Designing an antibody Fv against a DUF2853 family protein

The target was a DUF2853 family protein: MGKRDDLIAQYADDLRNKCGMEPDMALLEKVTKGCGPAIYNRDASTVAGSDTAELETIKKNFLMKKLGLADSESLMGGIQSVIETYGRSERNKYRAVVYYMLTKHFGKESVYG

The starting Fv was: VH: QVQLQESGPGLVKPSETLSLTCTVSGFSISVRIFHWVRQAPGKGLEWLGVINPKIRTYYNTPFTSRLTISVDTSKNQFSLKLSSVTAADTAVYYCARFPTRRSDHWGQGTLVTVSS VL: EIVLTQSPDFQSVTPKEKVTITCRASQSVLNLLHWYQQKPDQSPKLLIKHASTLLSGIPSRFSGSGSGTDFTLTINSLEAEDAATYYCQQRYTVPATFGQGTKLEIK

The predicted pose of the binder on its target:
């Protein structure tokens, strides 16, 4: 039990304290594992909510490729909704938390088993 | 200096509603989450429920039909109501905050006795 | 719900001895397990967060270990002031359940 568990605890705290959600911890663990070693890098582990290029990467690589969603206006709408829920002024929007919320938003929990 | 203080009637009749308030000083409650915990005399700690900044609540399973936790941001207070009480609800009631990186904040507790 | 079972329920101990209290969770809680001390007529006091992180101001004779389902609180050289009831709590998921408690008394 080590650095990943510490990060999962921090992500659960953000979901509870900043996003107003009680996390499904089994799903959060799987989403965190799915982010890979980027979670240990300060820059790669966060999402810049005002960076349009980064949000397009999330749409293409996560929503479309990982979650299998067809391209539509609802994809960026979901991303913007999650960013707003986290708080647009929040400086440390963790990728695993954003991905967790997107998975719940689009009802794609089954992708993680 | 963060402080939590429980207040409310110490005696409640069976079948009535137990009502408690936790007053928070030192910061605004609109940006934090808070818990209620109780302890029957001579018994262990029992988690009751939580309210978060988005006014979402979660209650321990045995209490889902009787327990309401609410917030009043203008008074910097949050409240617990437990309906249809019995002697089994006699306990010291605590309000608490569980920060991620610091020690907990607990009120000093208030005893509520359910008796006719 | 996640049930936490502590052992022992009660122990009478001599000062300066090592005391070990265990907490077993009915399912994995990762490291999201915390230890409290409670003295009579007082609020619970957090000793250890996340299984092993000692809080500021808590004497170094207290330590915690474990992960997953099995956790241990250790008092390496018991002081008279350590007579209290000790609880574990998991914050992995709601309800954030507590163990039944372990009461320590001085012989």

The site covered an acid-rich helix running from Asp5 to Cys19, the loop from Gly20 to Glu22, and Met25 and Glu29 on the next helix. In the starting design, CDR-L1 lay near Asp5 to Ala9, CDR-L3 reached Arg16, Glu22, Met25 and Glu29, and the VH loops met Asp13, Arg16, Asn17 and the Gly20 loop.

Binder residues carry a VH or VL label here, unlabelled residues belong to the target, and numbering is sequential along each chain. All structures and binding changes below were computed predictions, not experimental observations.

1. VH p.Tyr58His + VL p.Leu30Thr + VL p.Thr93Val was assessed for binding and predicted to bind far less strongly than the starting design, which stayed the current lead. VH Tyr58 had rested on Glu22 and hydrogen-bonded to its backbone, VL Leu30 had covered Met1, Asp5, Ile8 and Glu29, and VL Thr93 had only grazed the target. The variant could not be placed reliably, so lost packing from the smaller side chains at VH 58 and VL 30 was only a possible explanation.

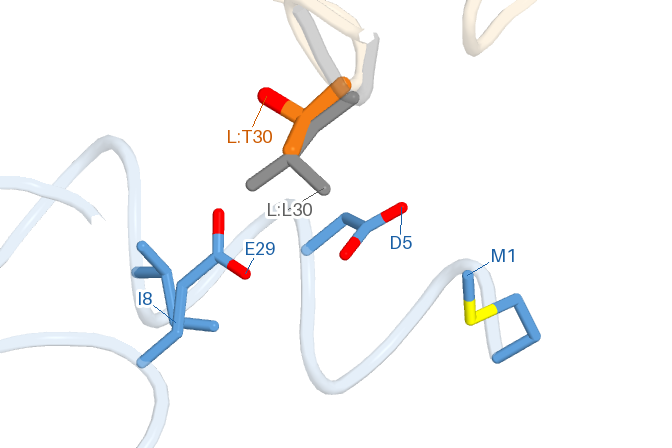
VL p.Leu30Thr, with the old side chain gray, the new one orange, and target Met1, Asp5, Ile8 and Glu29 blue. The close-ups each come from a single predicted structure, whose polar contacts are dashed; only those that persist from model to model count as bonds in the text.

2. With VL p.Leu30Ile + VL p.Asn31Ile present, the binder's predicted hold tightened. VL Ile30 kept Asp5 and Ile8 while giving up Met1 and Glu29. VL Ile31 traded a hydrogen bond to Asp6 for packing against Asp6 and Ala9. Alanine's small methyl group may leave room for a nonpolar partner on this helix face, though neither substitution was tested alone. Both entered the current lead.

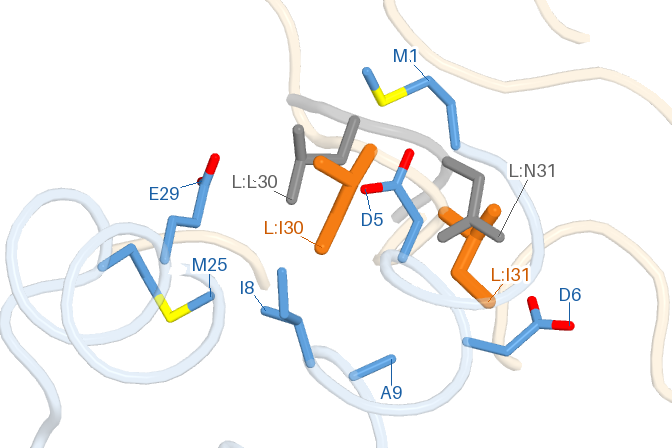
VL p.Leu30Ile + VL p.Asn31Ile beside target Asp5, Asp6, Ile8 and Ala9.

3. The modelled grip of the VH p.Tyr58Asn + VL p.Ile30Asn + VL p.Arg91Glu variant loosened greatly relative to the current lead. The asparagines replaced side chains that had lain against Glu22, Asp5 and Ile8, and VL 91, whose backbone had bonded to Arg16, reversed its charge. No dependable pose emerged, but less nonpolar surface and another acid near an acidic site were plausible costs.

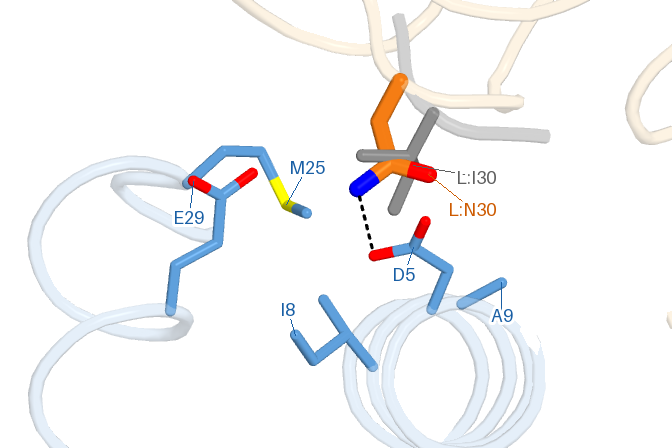
VL p.Ile30Asn with target Asp5, Ile8, Ala9, Met25 and Glu29.

4. For VH p.Ile33Asn + VL p.His50Lys + VL p.Val94Gly, the computed call was worse. VH Asn33 exchanged packing on Arg16 for hydrogen bonds to Asn17 and the Arg16 backbone. VL Lys50 made a salt bridge with Asp13, where histidine had hydrogen-bonded and also touched Ala9. VL Gly94 bonded to Glu22 through its backbone but had no side chain to pack there. The lost packing may have outweighed the new polar contacts.

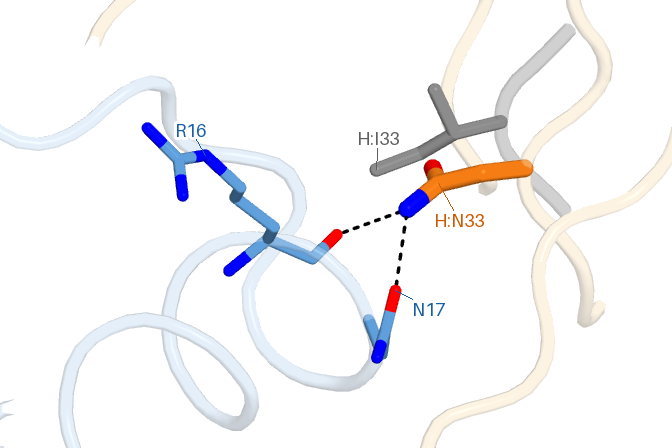
VH p.Ile33Asn next to target Arg16 and Asn17.

5. The VL p.Ile30Leu + VL p.Leu32Phe variant was compared with the current lead, and its predicted binding was judged far worse. VL Ile30 had sat against Asp5 and Ile8, and VL Leu32 against Ala9. Leucine at VL 30 had fitted in the starting design, which cast suspicion on the bulkier phenylalanine, but without a trustworthy pose the cause stayed open.

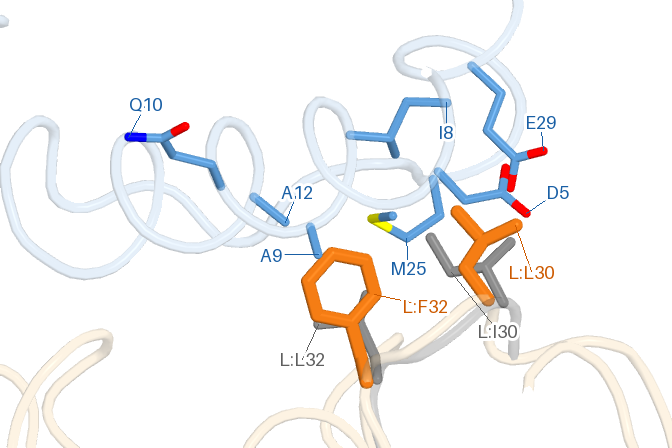
VL p.Ile30Leu + VL p.Leu32Phe laid onto the earlier design's pose, near target Asp5, Ile8, Ala9, Ala12 and Met25.

6. Assessed for binding, VL p.Ile30Leu + VL p.Ile31Ser was predicted to bind less strongly than the current lead. VL Leu30 regained Glu29, while VL Ser31 hydrogen-bonded to the Asp5 backbone instead of covering Asp6 and Ala9. The backbone bond from VL Tyr92 to Arg16 also disappeared. Together with trial 2, this suggested that the paired isoleucines suited the helix better than leucine plus a small polar neighbour.

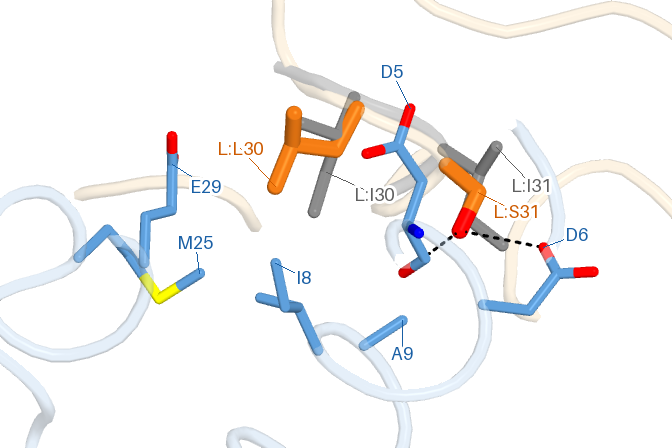
VL p.Ile30Leu + VL p.Ile31Ser beside target Asp5, Asp6, Ile8, Ala9 and Glu29.

7. Given VH p.Thr100Gly + VL p.Arg91Tyr, the modelled hold on the target tightened. VL Tyr91 kept the backbone hydrogen bond to Arg16, added packing against Arg16 and Glu22, and hydrogen-bonded to Glu22. Tyrosine offers such long, charged side chains both a flat ring and a hydroxyl. VH Thr100 had lacked a stable contact and glycine merely brushed Asn17, so the tyrosine was the likelier contributor, though it was not isolated. Both were carried forward.

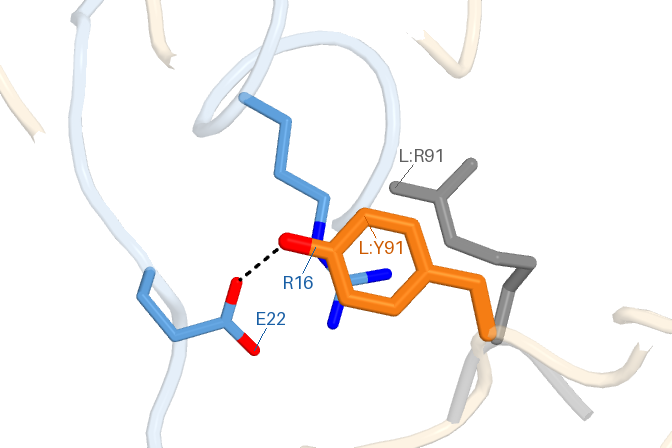
VL p.Arg91Tyr with target Arg16 and Glu22.

8. The predicted grip of the VL p.Leu32Phe + VL p.Tyr91Arg variant loosened sharply. It removed the ring that had lain against Arg16 and Glu22, and again enlarged the side chain facing Ala9. Either could have hurt, and the complex was too uncertain for its contacts to decide between them.

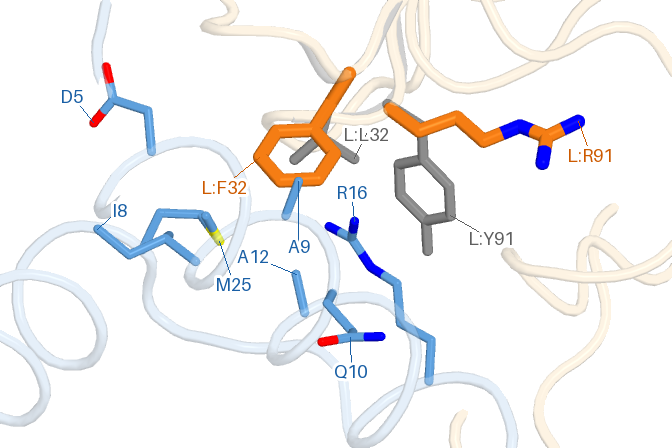
VL p.Leu32Phe + VL p.Tyr91Arg laid onto the earlier design's pose, near target Ile8, Ala9, Ala12, Arg16 and Met25.

9. For VH p.Ile33Asn + VH p.Pro53Leu + VL p.Val94Leu, the computed call was better. VH Asn33 hydrogen-bonded to Asn17 and the Arg16 backbone, VH Leu53 spread across Asn17, Lys18 and Gly20 where proline had met only Gly20, and VL Leu94 stayed against Glu22. Nearby, VH Asn52 and VH Lys54 regained Gly20, and VH Arg101 gained a salt bridge with Asp13. VH Asn33 had made the same bonds in trial 4, so the surrounding packing probably mattered. All three joined the current lead.

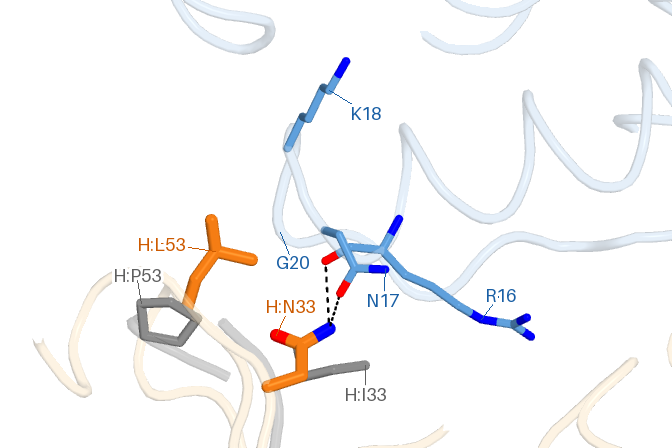
VH p.Ile33Asn + VH p.Pro53Leu, with the old binder laid onto the new pose, by target Arg16, Asn17, Lys18 and Gly20.

10. Set against the current lead, VH p.Arg101Glu + VL p.Tyr91His was judged worse in predicted binding. VH Arg101 had formed salt bridges with Asp13 and Asp14 despite lying near the positive Lys18. Glutamate inverted that arrangement, pairing with Lys18 but sitting close to Asp14. VL His91 held on to Arg16 and lost Glu22. Both substitutions thus gave up contacts with target acids, a likely source of the decline.

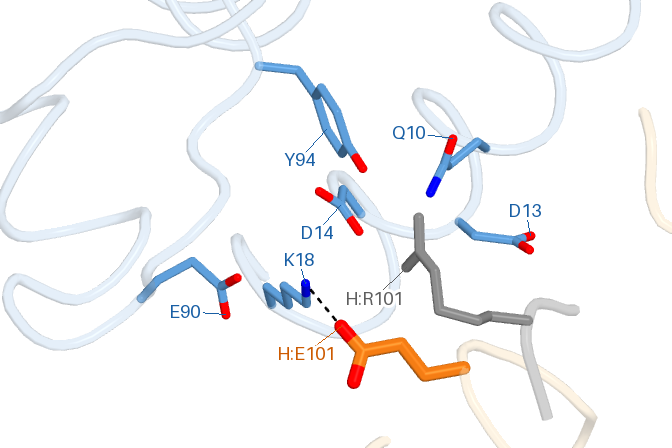
VH p.Arg101Glu among target Asp13, Asp14, Lys18 and Glu90.

11. When VH p.Lys54Leu + VL p.Tyr92Glu was assessed, it was predicted to bind far less strongly than the current lead. VH Lys54 had touched Gly20, while VL Tyr92 had packed against Met25 and Glu29 and hydrogen-bonded to the latter. Glutamate would remove that ring and could repel Glu29, although no reliable pose was available to confirm this.

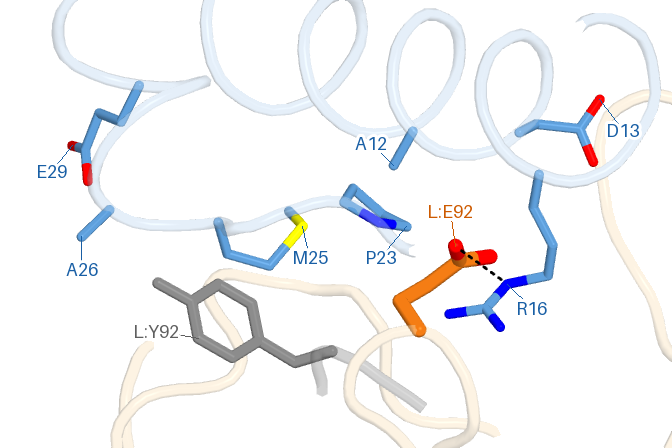
VL p.Tyr92Glu near target Arg16, Met25, Ala26 and Glu29.

12. With VH p.Lys54Asn + VL p.Ile30Gln + VL p.Tyr91Leu in place, the expected hold loosened greatly. VH Asn54 bonded to the backbone of Cys19 and Gly20. VL Gln30 left Asp5 and Ile8 to hydrogen-bond with Glu29, and VL Tyr92 lost its own bond to that residue. VL Leu91 retained only the backbone bond to Arg16. New hydrogen bonds apparently did not repay the lost packing.

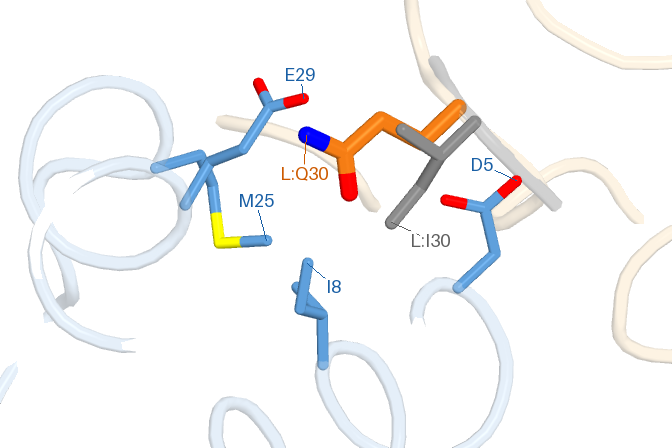
VL p.Ile30Gln with target Asp5, Ile8, Met25 and Glu29.

13. The computed grip of the VL p.Leu32Phe + VL p.Tyr91Asp variant loosened. This time VL Phe32 found room against Ile8, Ala9, Ala12 and Met25, but VL Ile31 came away from Asp6 and Ala9. VL Asp91 kept the backbone bond to Arg16 and none of tyrosine's other contacts. Phenylalanine could therefore fit, perhaps at its neighbour's expense, and its effect could not be separated from the loss of the tyrosine.

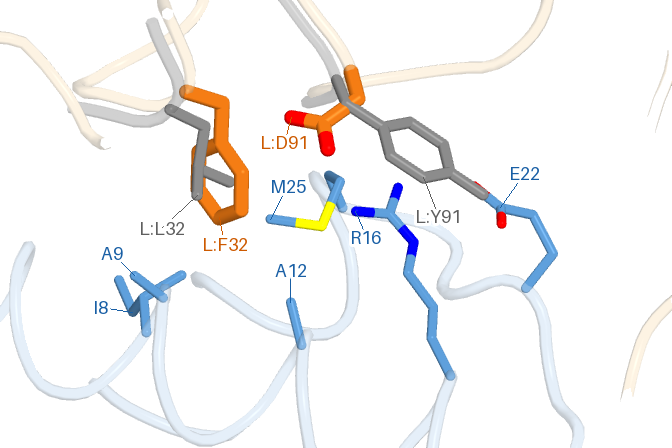
VL p.Leu32Phe + VL p.Tyr91Asp beside target Ile8, Ala9, Ala12, Arg16, Glu22 and Met25.

14. For VH p.Leu53His + VL p.Ile31Arg, the predicted call was far worse. VH His53 lost Asn17 while gaining Cys19 and a bond to the Gly20 backbone. VL Arg31 formed a salt bridge with Asp6 but no longer covered Ala9. VH Arg101 also left Asp13 for Glu90 and Asn92, so individually reasonable new contacts may have come at the price of a wider rearrangement.

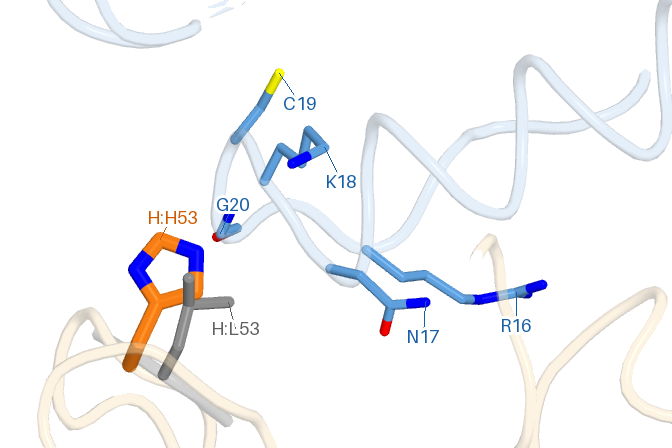
VH p.Leu53His along target Arg16, Asn17, Lys18, Cys19 and Gly20.

15. The VH p.Asn52His + VL p.Leu94His variant was weighed against the current lead, and its modelled binding was judged far worse. VH His52 exchanged the bond to the Gly20 backbone for bonds to Glu22 and the Arg16 backbone. VL His94 only skimmed Glu22, where leucine had packed. VH Lys54 lost Gly20 and VH Arg101 lost its backbone bond to Asp13, suggesting that the rings disturbed how VH sat.

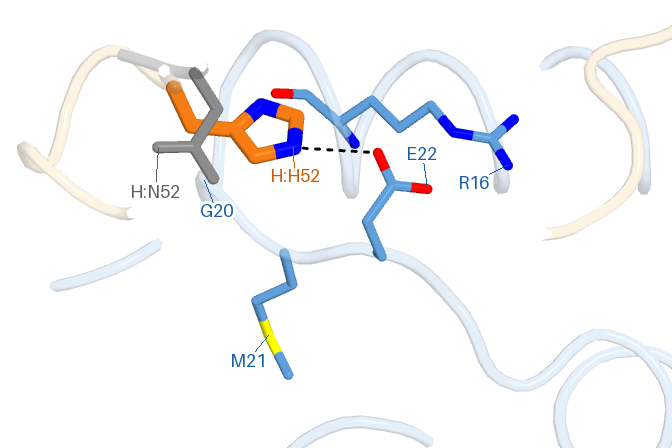
VH p.Asn52His with target Arg16, Gly20, Met21 and Glu22.

16. On assessment, VH p.Asn52Met + VL p.Ile31Lys was expected to bind far less strongly than the current lead. VH Met52 lay against Arg16, Met21 and Glu22, but its side chain could not donate asparagine's hydrogen bond to Gly20. VL Lys31 replaced packing on Asp5, Asp6 and Ala9 with a salt bridge to Asp6, and VH Arg101 lost its bridge to Asp13. As in trial 14, matching the charge of Asp6 did not seem to cover the losses.

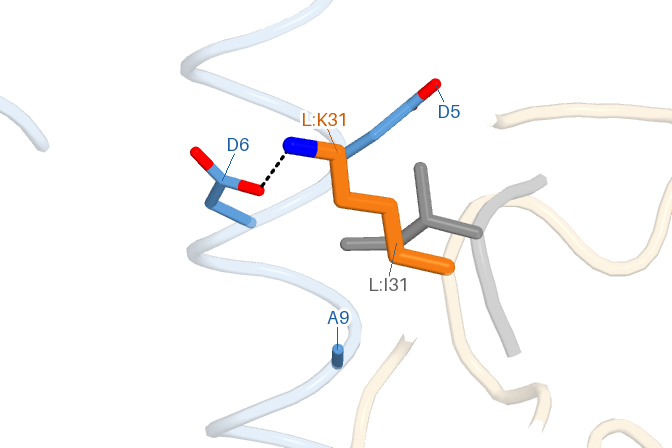
VL p.Ile31Lys facing target Asp5, Asp6 and Ala9.

17. Once VH p.Leu53Pro + VH p.Tyr58Asn + VL p.Ile31Asn was present, the predicted hold loosened. VH Pro53 kept only Asn17, VH Asn58 hardly reached Glu22, and VL Asn31 returned to hydrogen-bonding with Asp6 in place of packing. VH Asn33 also rearranged, losing its bond to the Arg16 backbone. Each substitution reduced nonpolar contact, which plausibly explained the result.

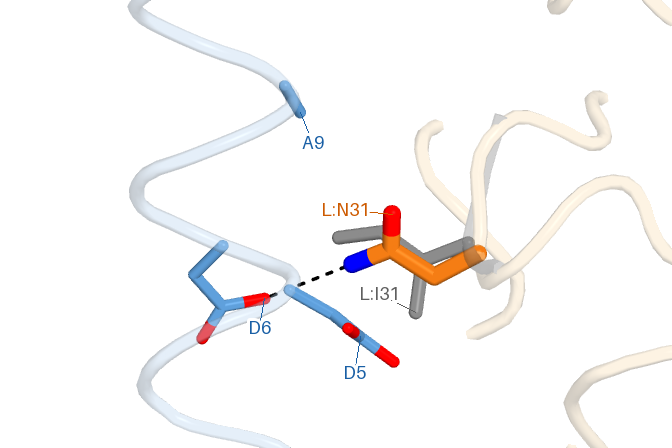
VL p.Ile31Asn beside target Asp5, Asp6 and Ala9.

18. The modelled grip of the VH p.Leu53Gln + VL p.Tyr92Trp variant loosened greatly. VH Gln53 bonded to the Lys18 backbone but packed only against Gly20. VL Trp92 kept Arg16 and Met25 but lost Glu29, consistent with its lack of tyrosine's hydroxyl. VH Asn33 lost its bond to Asn17, and VH Arg101 again moved from Asp13 to Glu90, as it had when VH 53 was histidine.

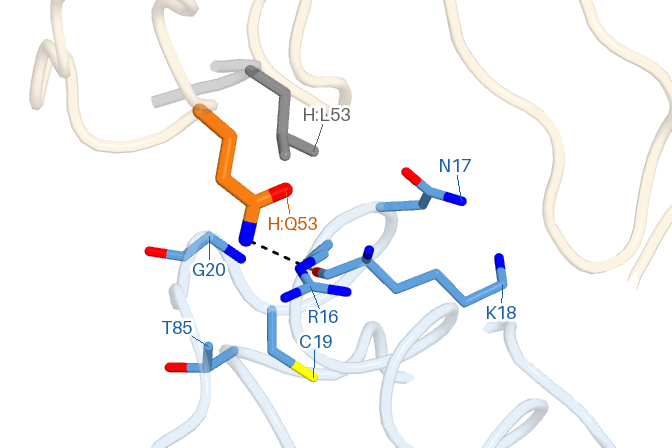
VH p.Leu53Gln near target Arg16, Asn17, Lys18, Cys19 and Gly20.

The best design overall came from trial 9 and was predicted to bind far better than the start, with a confidently modelled interface. It carried VH p.Ile33Asn + VH p.Pro53Leu + VH p.Thr100Gly + VL p.Leu30Ile + VL p.Asn31Ile + VL p.Arg91Tyr + VL p.Val94Leu.

Its sequence was: VH: QVQLQESGPGLVKPSETLSLTCTVSGFSISVRNFHWVRQAPGKGLEWLGVINLKIRTYYNTPFTSRLTISVDTSKNQFSLKLSSVTAADTAVYYCARFPGRRSDHWGQGTLVTVSS VL: EIVLTQSPDFQSVTPKEKVTITCRASQSVIILLHWYQQKPDQSPKLLIKHASTLLSGIPSRFSGSGSGTDFTLTINSLEAEDAATYYCQQYYTLPATFGQGTKLEIK

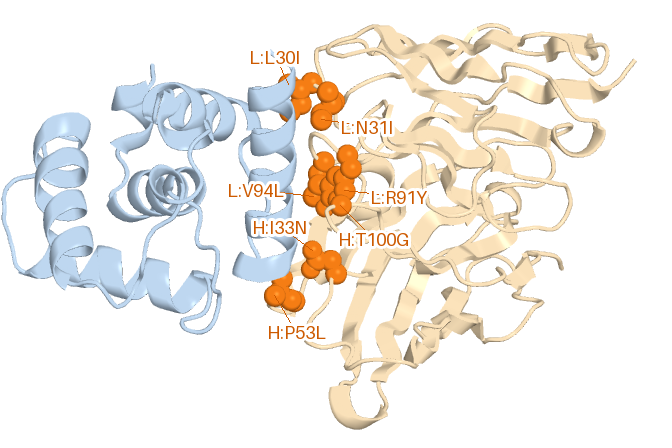
The whole final complex, with the target pale blue, the binder pale orange, and side chains that differ from the start as orange spheres.

Despite the site's many charges, the predictions favored nonpolar and aromatic packing from VL. That meant isoleucines at VL 30 and VL 31 and leucine at VL 32 over Asp5, Asp6, Ile8 and Ala9. It also meant tyrosines at VL 91 and VL 92, each combining packing with a hydrogen bond to a glutamate, Glu22 and Glu29 respectively. VL Leu94 and VH Tyr58 completed the cover of Glu22.

Elsewhere on VH, they favored compact hydrogen-bonding asparagines at VH 33 and VH 52 for Arg16, Asn17 and Gly20, leucine at VH 53 across the end of the helix, and arginine at VH 101 facing Asp13 and Asp14.

They disfavored variants with polar or charged side chains at VL 30, VL 31 or VH 53, phenylalanine at VL 32, larger residues at VH 52, an acid at VH 101, or replacements for the interface tyrosines. Because every trial combined substitutions, these preferences were inferences, but an added hydrogen bond or salt bridge repeatedly failed to improve predicted binding when established contacts were lost alongside it.